Student: The target is a PaaI family thioesterase: MEAGPGPGLASPEQIAGKSGLEVMQAMLRGEIPYAAIAKTLDFTLIEIESGRAVFQGTPLARHLNPLGTVHGGWAATLLDSALGCAVHTMMPVGRGYTTAELSVNYVKAVTPRIARVRAEGKVIHCGRQLATAEARLVGPDGTLYAHATTTCLVFELPSR

The starting minibinder is: MKTLLEEYAEALGKFVKKVLKEDDDDDETKRVKKIARRMIKLAKKYFGDISPEVIGRLFLKPF

Predicted complex (target, then binder):
Amino acid sequence: MEAGPGPGLASPEQIAGKSGLEVMQAMLRGEIPYAAIAKTLDFTLIEIESGRAVFQGTPLARHLNPLGTVHGGWAATLLDSALGCAVHTMMPVGRGYTTAELSVNYVKAVTPRIARVRAEGKVIHCGRQLATAEARLVGPDGTLYAHATTTCLVFELPSR
Amino acid sequence: MKTLLEEYAEALGKFVKKVLKEDDDDDETKRVKKIARRMIKLAKKYFGDISPEVIGRLFLKPF
């Protein structure tokens, strides 16, 4: 039995004919590559469903700012991943999306003493040309560390 | 044959230019046009080039 492809670039064949939800489900199952930045920053997709995505991150010493808390960019990337993937699940075959705006509010510093954090993204609106989502970054005890919103453009892809 | 990046980037860039020609009767279209104008402005300012390929590669951020 073959192991999944790991981090990398998706091929046209791996995406062809699939809705965004089907693509994200295949990624969760390890059937298509996941984004290389997830390996670099030590986070993984753990849940996917229509309009919703959850990533889990392990804060480590290499993610720190010089003052000893987890870098805001690490948290922002984790939230961006959850937001974007939640929107992706709403894309029918032949539609793509791109993040146009990301806004993050930091509530409490993440430190390496936290075993893991989860970013849960949920779609707020998915229209013809625009989608929005919100996400929360929480620890294992429910502590809120940050929250975010995104605005994405939605557009037609060429036929194959 | 185009790569996924090339296909998605070209599609996004064409969309950005096309949407500015649409009727802006509703609130969603007005918001999209504001975003599209900013994309065009930034592409022109930093690259002097508003071709669909340049716009798409600058702003394509799926996943």

Tutor: All structures and binding effects here are computed predictions, not experimental findings.

Student: Does changing the binder's glutamate 22 to methionine, glutamate 28 to valine and phenylalanine 63 to isoleucine retain, exceed or fall short of the starting binding?

Tutor: It is predicted to fall short, so the start remains the parent, our best design so far. There, Glu22 pairs with target Arg128, Glu28 hydrogen-bonds to target His125, and Phe63 rests against target His88. The variant's placement is uncertain, though losing those polar bonds may hurt.

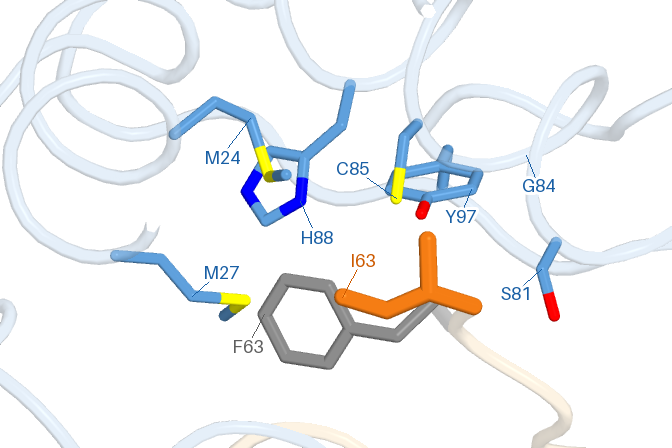
Phenylalanine 63 to isoleucine near target His88 and Tyr97, with the old side chain gray, the new orange and the target blue. Here and below, any dashes link polar atoms that lie close in one sampled model; some don't hold up in repeat predictions, and the text doesn't count them.

Student: Would tyrosine 8 to phenylalanine, leucine 12 to tyrosine and phenylalanine 15 to tyrosine give me a better binder?

Tutor: No, a far worse one is predicted, with no reliable placement. The parent's Tyr8 touches target Leu157, while Leu12 and Phe15 share target Phe155. Larger, more polar residues may fit that greasy patch poorly.

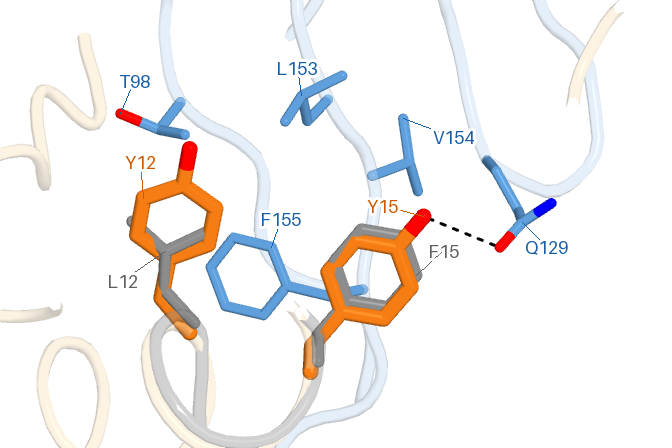
Leucine 12 and phenylalanine 15 to tyrosine, near target Thr98 and Phe155.

Student: Is threonine 29 to serine, leucine 42 to glutamate and phenylalanine 63 to glutamine a downgrade?

Tutor: No, a predicted upgrade, and the new parent. Gln63 trades contact with target Val23 and His88 for a hydrogen bond to Asp80, a suitable partner for its amide. Binder positions 29 and 42 hardly engage the target, so Gln63 is the likeliest contributor, though it isn't isolated.

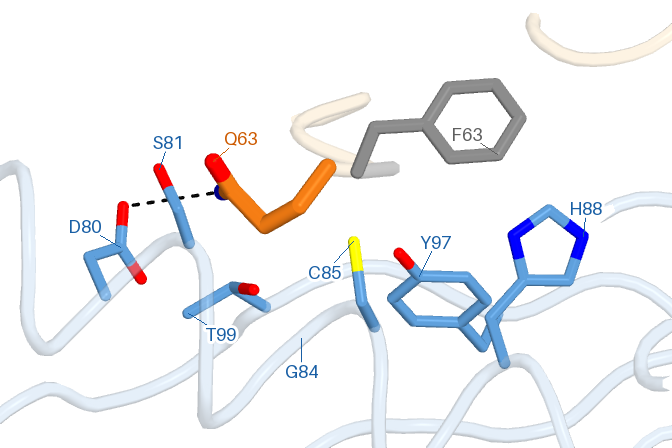
Phenylalanine 63 to glutamine, near target Asp80 and Gly84.

Student: How do methionine 39 to tyrosine and glutamine 63 to isoleucine compare with that parent?

Tutor: Predicted binding falls short. Position 39 touches target Leu153 either way, but isoleucine's side chain cannot hydrogen-bond to target Asp80.

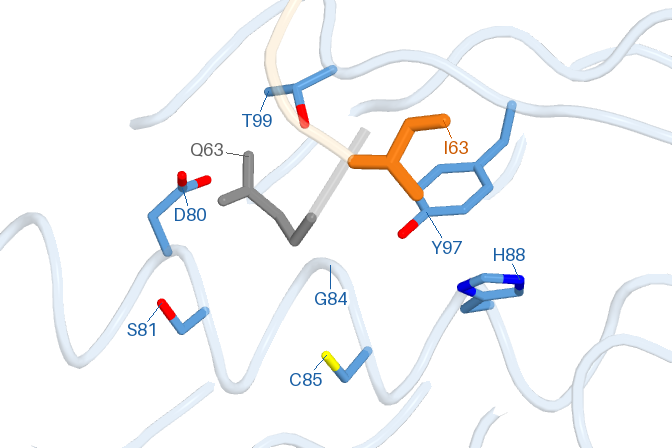
Glutamine 63 to isoleucine, near target Asp80 and Tyr97.

Student: Would glutamate 22 to alanine with phenylalanine 59 to threonine bind better?

Tutor: No, worse, as modelled. Ala22 loses the hydrogen bond to target Gln129, and position 59 loses its backbone bond to target Thr98. Packing also shifts elsewhere, blurring the cause.

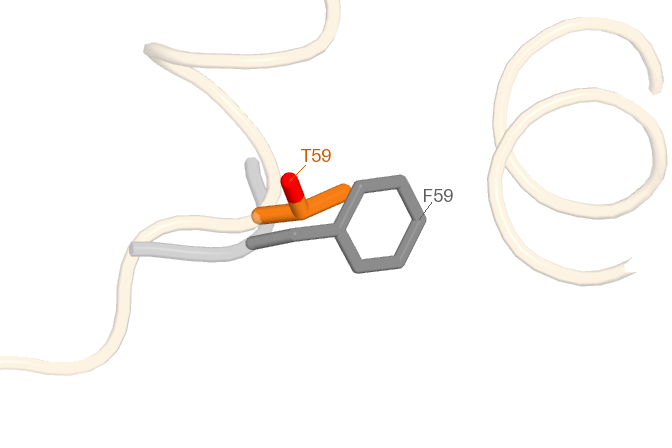
Phenylalanine 59 to threonine, with no target residue close enough to draw.

Student: Should lysine 61 to tyrosine with proline 62 to glycine count as a downgrade?

Tutor: Yes, a large predicted one. Backbone bonds from position 61 to target Thr98 and Thr99 vanish, as does Pro62's contact with target Tyr97. Flexible glycine may loosen the binder's tail.

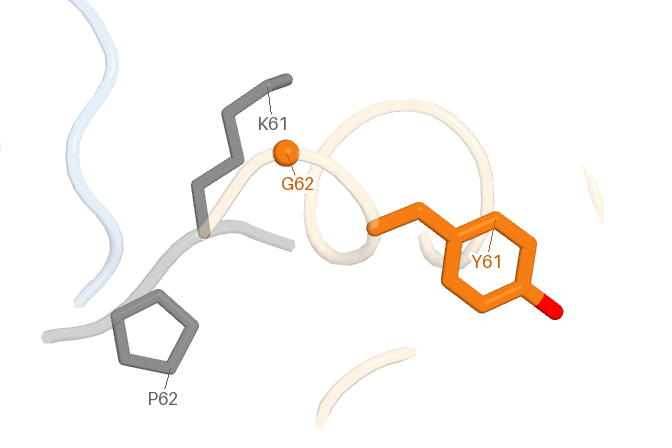
Lysine 61 to tyrosine and proline 62 to glycine, with the old binder overlaid on the new pose.

Student: Where do glutamate 7 to isoleucine and lysine 61 to histidine leave binding?

Tutor: It is predicted to exceed the parent's, so both carry forward. Ile7 exchanges a salt bridge with target Arg160 for contact with Pro12 and Pro158, whose nonpolar rings plausibly suit it. His61 keeps lysine's backbone bonds.

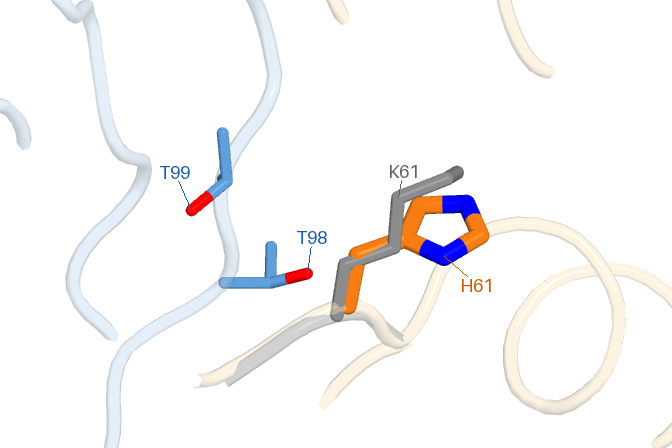
Lysine 61 to histidine, beside target Thr98 and Thr99.

Student: Would ordering phenylalanine 15 to histidine with glutamate 22 to lysine get me a better binder?

Tutor: No, expect a worse one. His15 loses contact with target Leu153. Lys22 drops the bond to target Gln129, and its positive charge may be unwelcome near target Arg128.

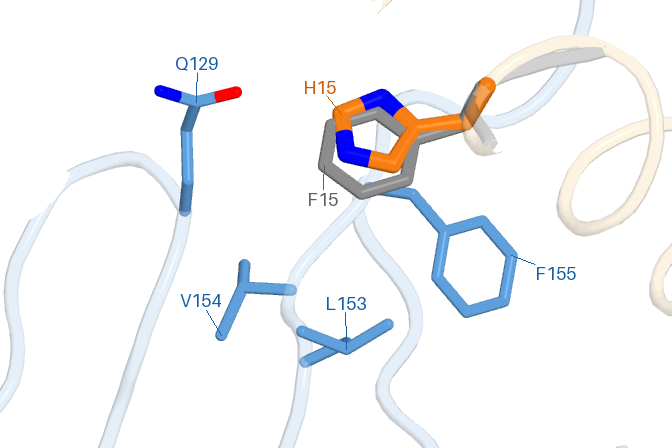
Phenylalanine 15 to histidine, near target Leu153 and Phe155.

Student: Is tyrosine 8 to isoleucine with phenylalanine 15 to tryptophan a step down?

Tutor: Yes, a steep one in the predictions. Ile8 no longer reaches target Gly96, and binder Val32 leaves target Leu153. Trp15 keeps the same partners; its bulk might displace the neighbouring helix, but the contacts don't fully explain the drop.

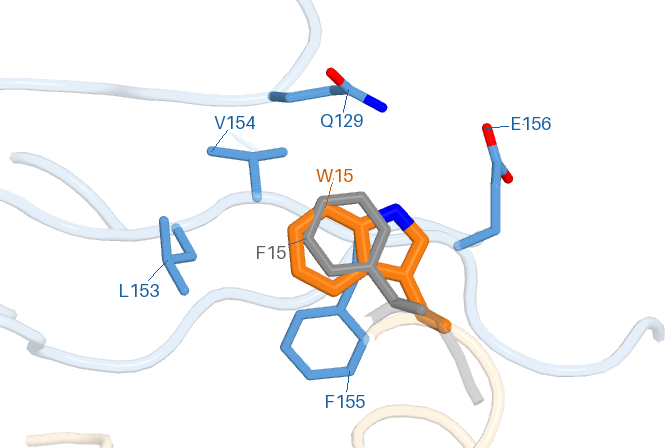
Phenylalanine 15 to tryptophan, near target Gln129, Leu153 and Phe155.

Student: Does a variant with glutamate 28 to histidine, methionine 39 to phenylalanine and phenylalanine 59 to tryptophan match, beat or trail the parent?

Tutor: It is predicted to trail badly and cannot be placed with confidence. The parent's Glu28 bonds to target His125 and the backbone of Arg128 and Gln129, a network histidine probably cannot reproduce. Bigger rings may also crowd target Leu153 and Thr98, where Met39 and Phe59 sit.

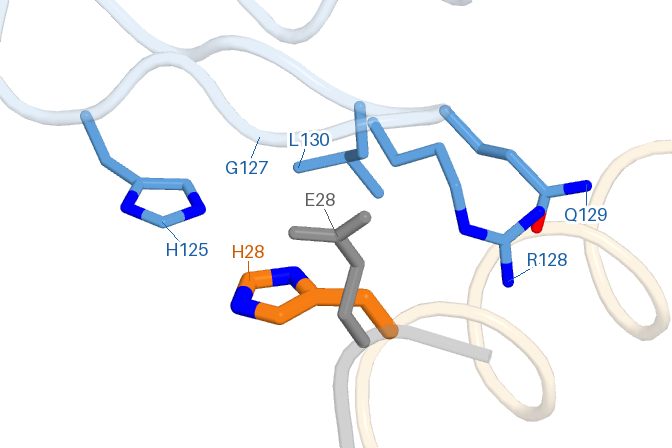
Glutamate 28 to histidine, near target His125, Arg128 and Gln129.

Student: Would proline 62 to isoleucine and glutamine 63 to leucine improve the binder?

Tutor: No, computed binding worsens. Position 62 leaves target Tyr97, Leu63 forfeits the bonds to target Asp80 and Thr99, and neighbouring His61 loses a backbone bond. The tail seems to hold as a unit.

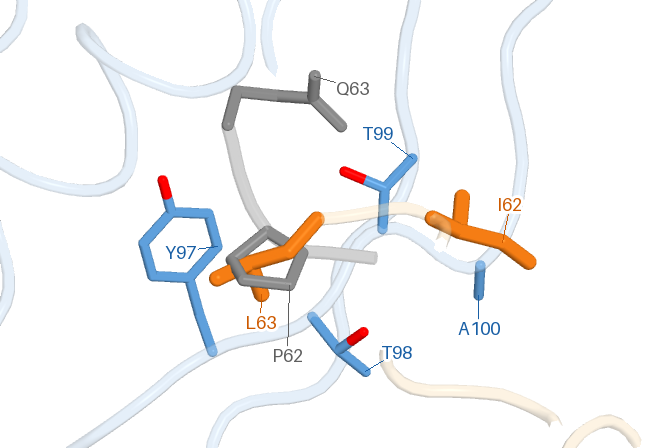
Proline 62 to isoleucine and glutamine 63 to leucine near target Tyr97 and Thr99, with the old binder overlaid on the new pose.

Student: Is leucine 4 to glutamate with tyrosine 8 to tryptophan a downgrade?

Tutor: No, a predicted upgrade that becomes the parent. In the first helix, Glu4 gives up target Ala10 and Ser11 but forms a salt bridge with Arg160. Trp8's broader ring trades target Phe155 for Tyr97 while keeping Gly96 and Leu157. Either change could be responsible.

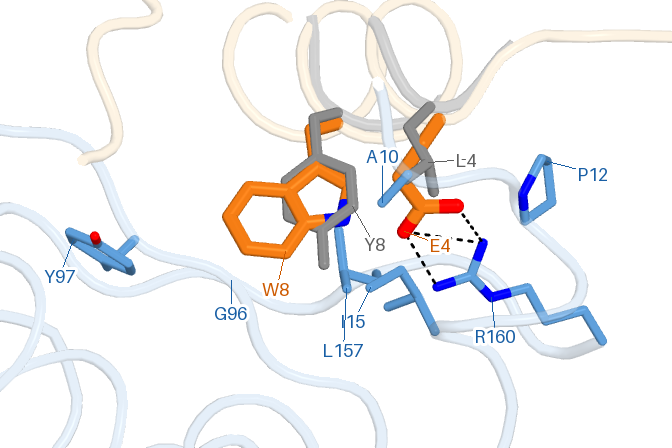
Leucine 4 to glutamate and tyrosine 8 to tryptophan, near target Tyr97 and Arg160.

Student: How do phenylalanine 15 to tyrosine and aspartate 24 to glutamate measure up?

Tutor: They fall short in predicted binding. Position 24 keeps its salt bridge with target Arg128. Tyr15 gains a hydrogen bond to target Gln129 but loses Leu153, suggesting that nonpolar packing matters more here.

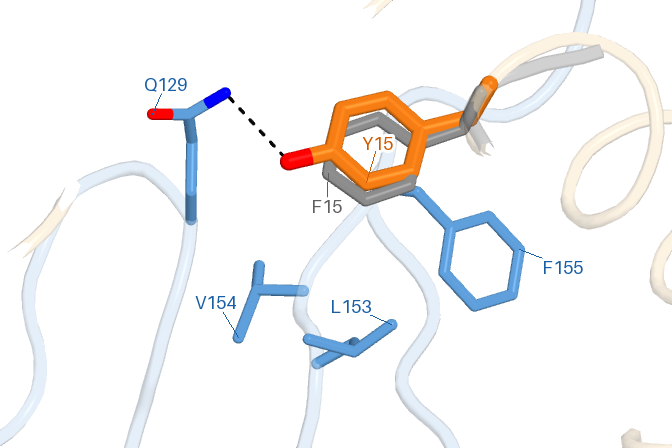
Phenylalanine 15 to tyrosine, near target Gln129 and Leu153.

Student: Would glutamate 22 to aspartate and proline 62 to aspartate give a better binder?

Tutor: No, a worse one is expected. Asp22 keeps the charge but seems too short to bond with target Arg128 and Gln129. Asp62 replaces proline's packing against target Tyr97 with a hydrogen bond.

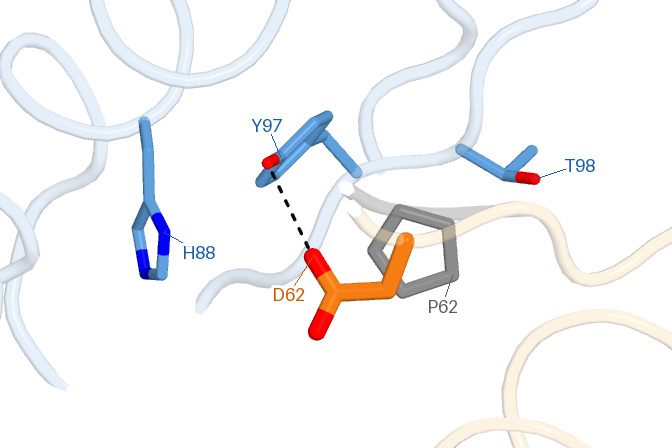
Proline 62 to aspartate, near target Tyr97.

Student: Is valine 19 to asparagine, valine 32 to asparagine and isoleucine 35 to histidine a step backward?

Tutor: Yes, a large one, as modelled. Position 19 stays peripheral. In the second helix, Asn32 bonds to target Gln129 but abandons Leu130 and Leu153, while binder Glu22 loses its own bond to Gln129. His35 adds contact with target Glu101. Polar groups probably cover the target's leucines poorly.

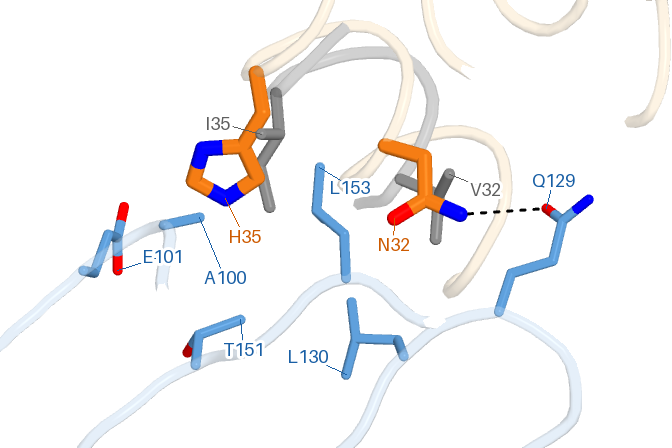
Valine 32 to asparagine and isoleucine 35 to histidine, near target Leu130 and Leu153.

Student: Do histidine 61 to lysine and glutamine 63 to isoleucine retain, raise or lower binding?

Tutor: They are predicted to lower it. Lys61 preserves the backbone bonds. Ile63 touches target Cys85 but loses the bonds to Asp80 and Thr99, again suggesting that glutamine's amide matters.

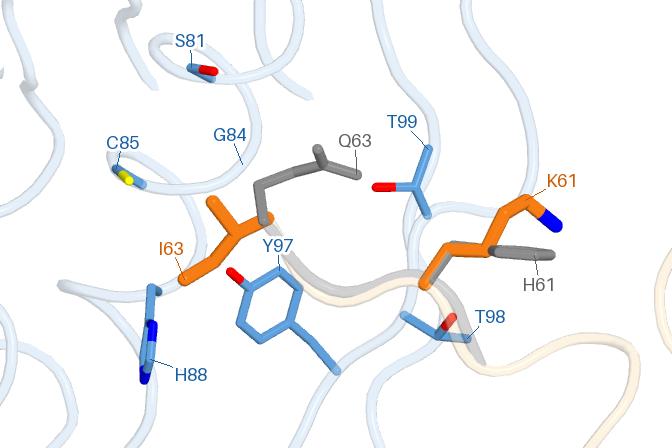
Histidine 61 to lysine and glutamine 63 to isoleucine, near target Cys85 and Thr99.

Student: Would reverting glutamate 4 to leucine, histidine 61 to lysine and glutamine 63 to phenylalanine help?

Tutor: No, predicted binding is worse. Leu4 and Phe63 touch more of the target, and Lys61 bonds as before, but that apparently doesn't repay the lost polar links to target Arg160, Asp80 and Thr99.

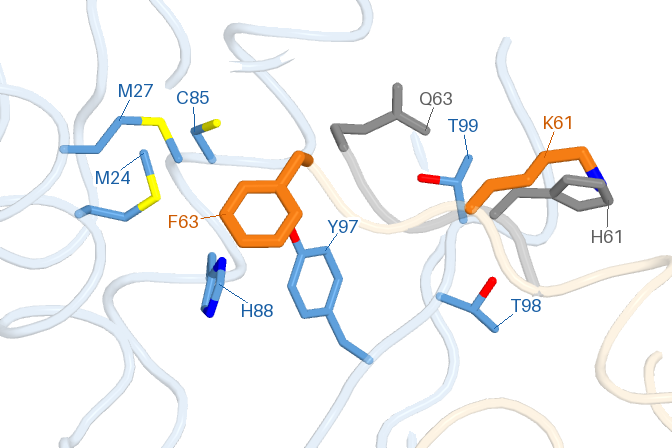
Histidine 61 to lysine and glutamine 63 to phenylalanine, near target Met24, His88 and Thr99.

Student: Is arginine 31 to glutamine with proline 62 to leucine a downgrade?

Tutor: Yes, a predicted downgrade. Gln31 still touches target Leu130 but loses the bond to Thr151. Leu62 stays against target Tyr97, yet its neighbours each lose a backbone bond, perhaps for want of proline's rigidity.

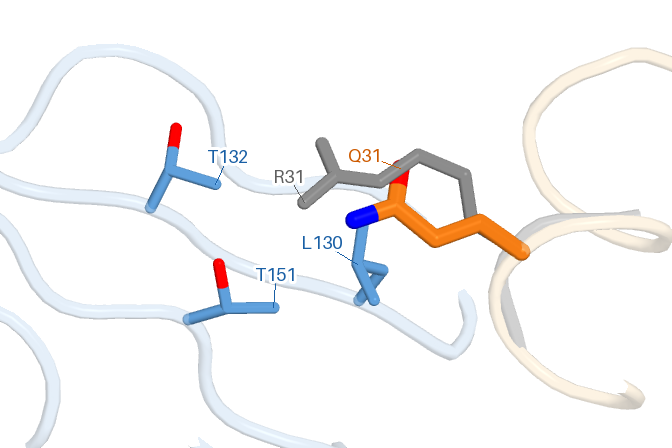
Arginine 31 to glutamine, near target Leu130 and Thr151.

Student: Which design is best overall?

Tutor: The current parent, carrying Glu4, Ile7, Trp8, Ser29, Glu42, His61 and Gln63, is predicted to bind far better than the start: MKTELEIWAEALGKFVKKVLKEDDDDDESKRVKKIARRMIKEAKKYFGDISPEVIGRLFLHPQ

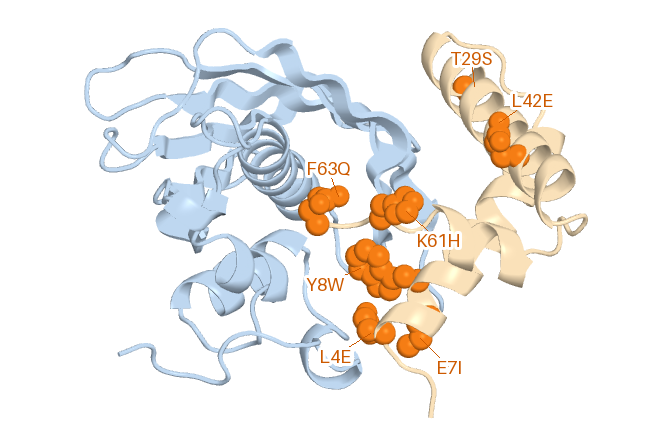
The final complex, with the target pale blue, the binder pale orange and changed side chains as orange spheres.

Student: So what does this target want from a binder?

Tutor: Since the changes come in groups, single-position preferences are inferences. The predictions favor a nonpolar centre, with binder Leu12, Phe15, Val32 and Ile35 covering target Leu130, Leu153 and Phe155. Beside it, they favor aliphatic Ile7 against the target's prolines and a broad aromatic at position 8.

Around that centre they favor polar side chains with enough reach: glutamates at 4, 22 and 28 for target Arg160, Arg128 and His125, and Arg31 for target Thr151. The binder's tail does best with its backbone bonded along target Tyr97 to Thr99, proline at 62, and glutamine at 63 reaching target Asp80.

They argue against larger or more polar rings at 15, polar residues over the target's leucines, shortening or removing the acid at 22, replacing Pro62, and putting a hydrophobic residue at 63.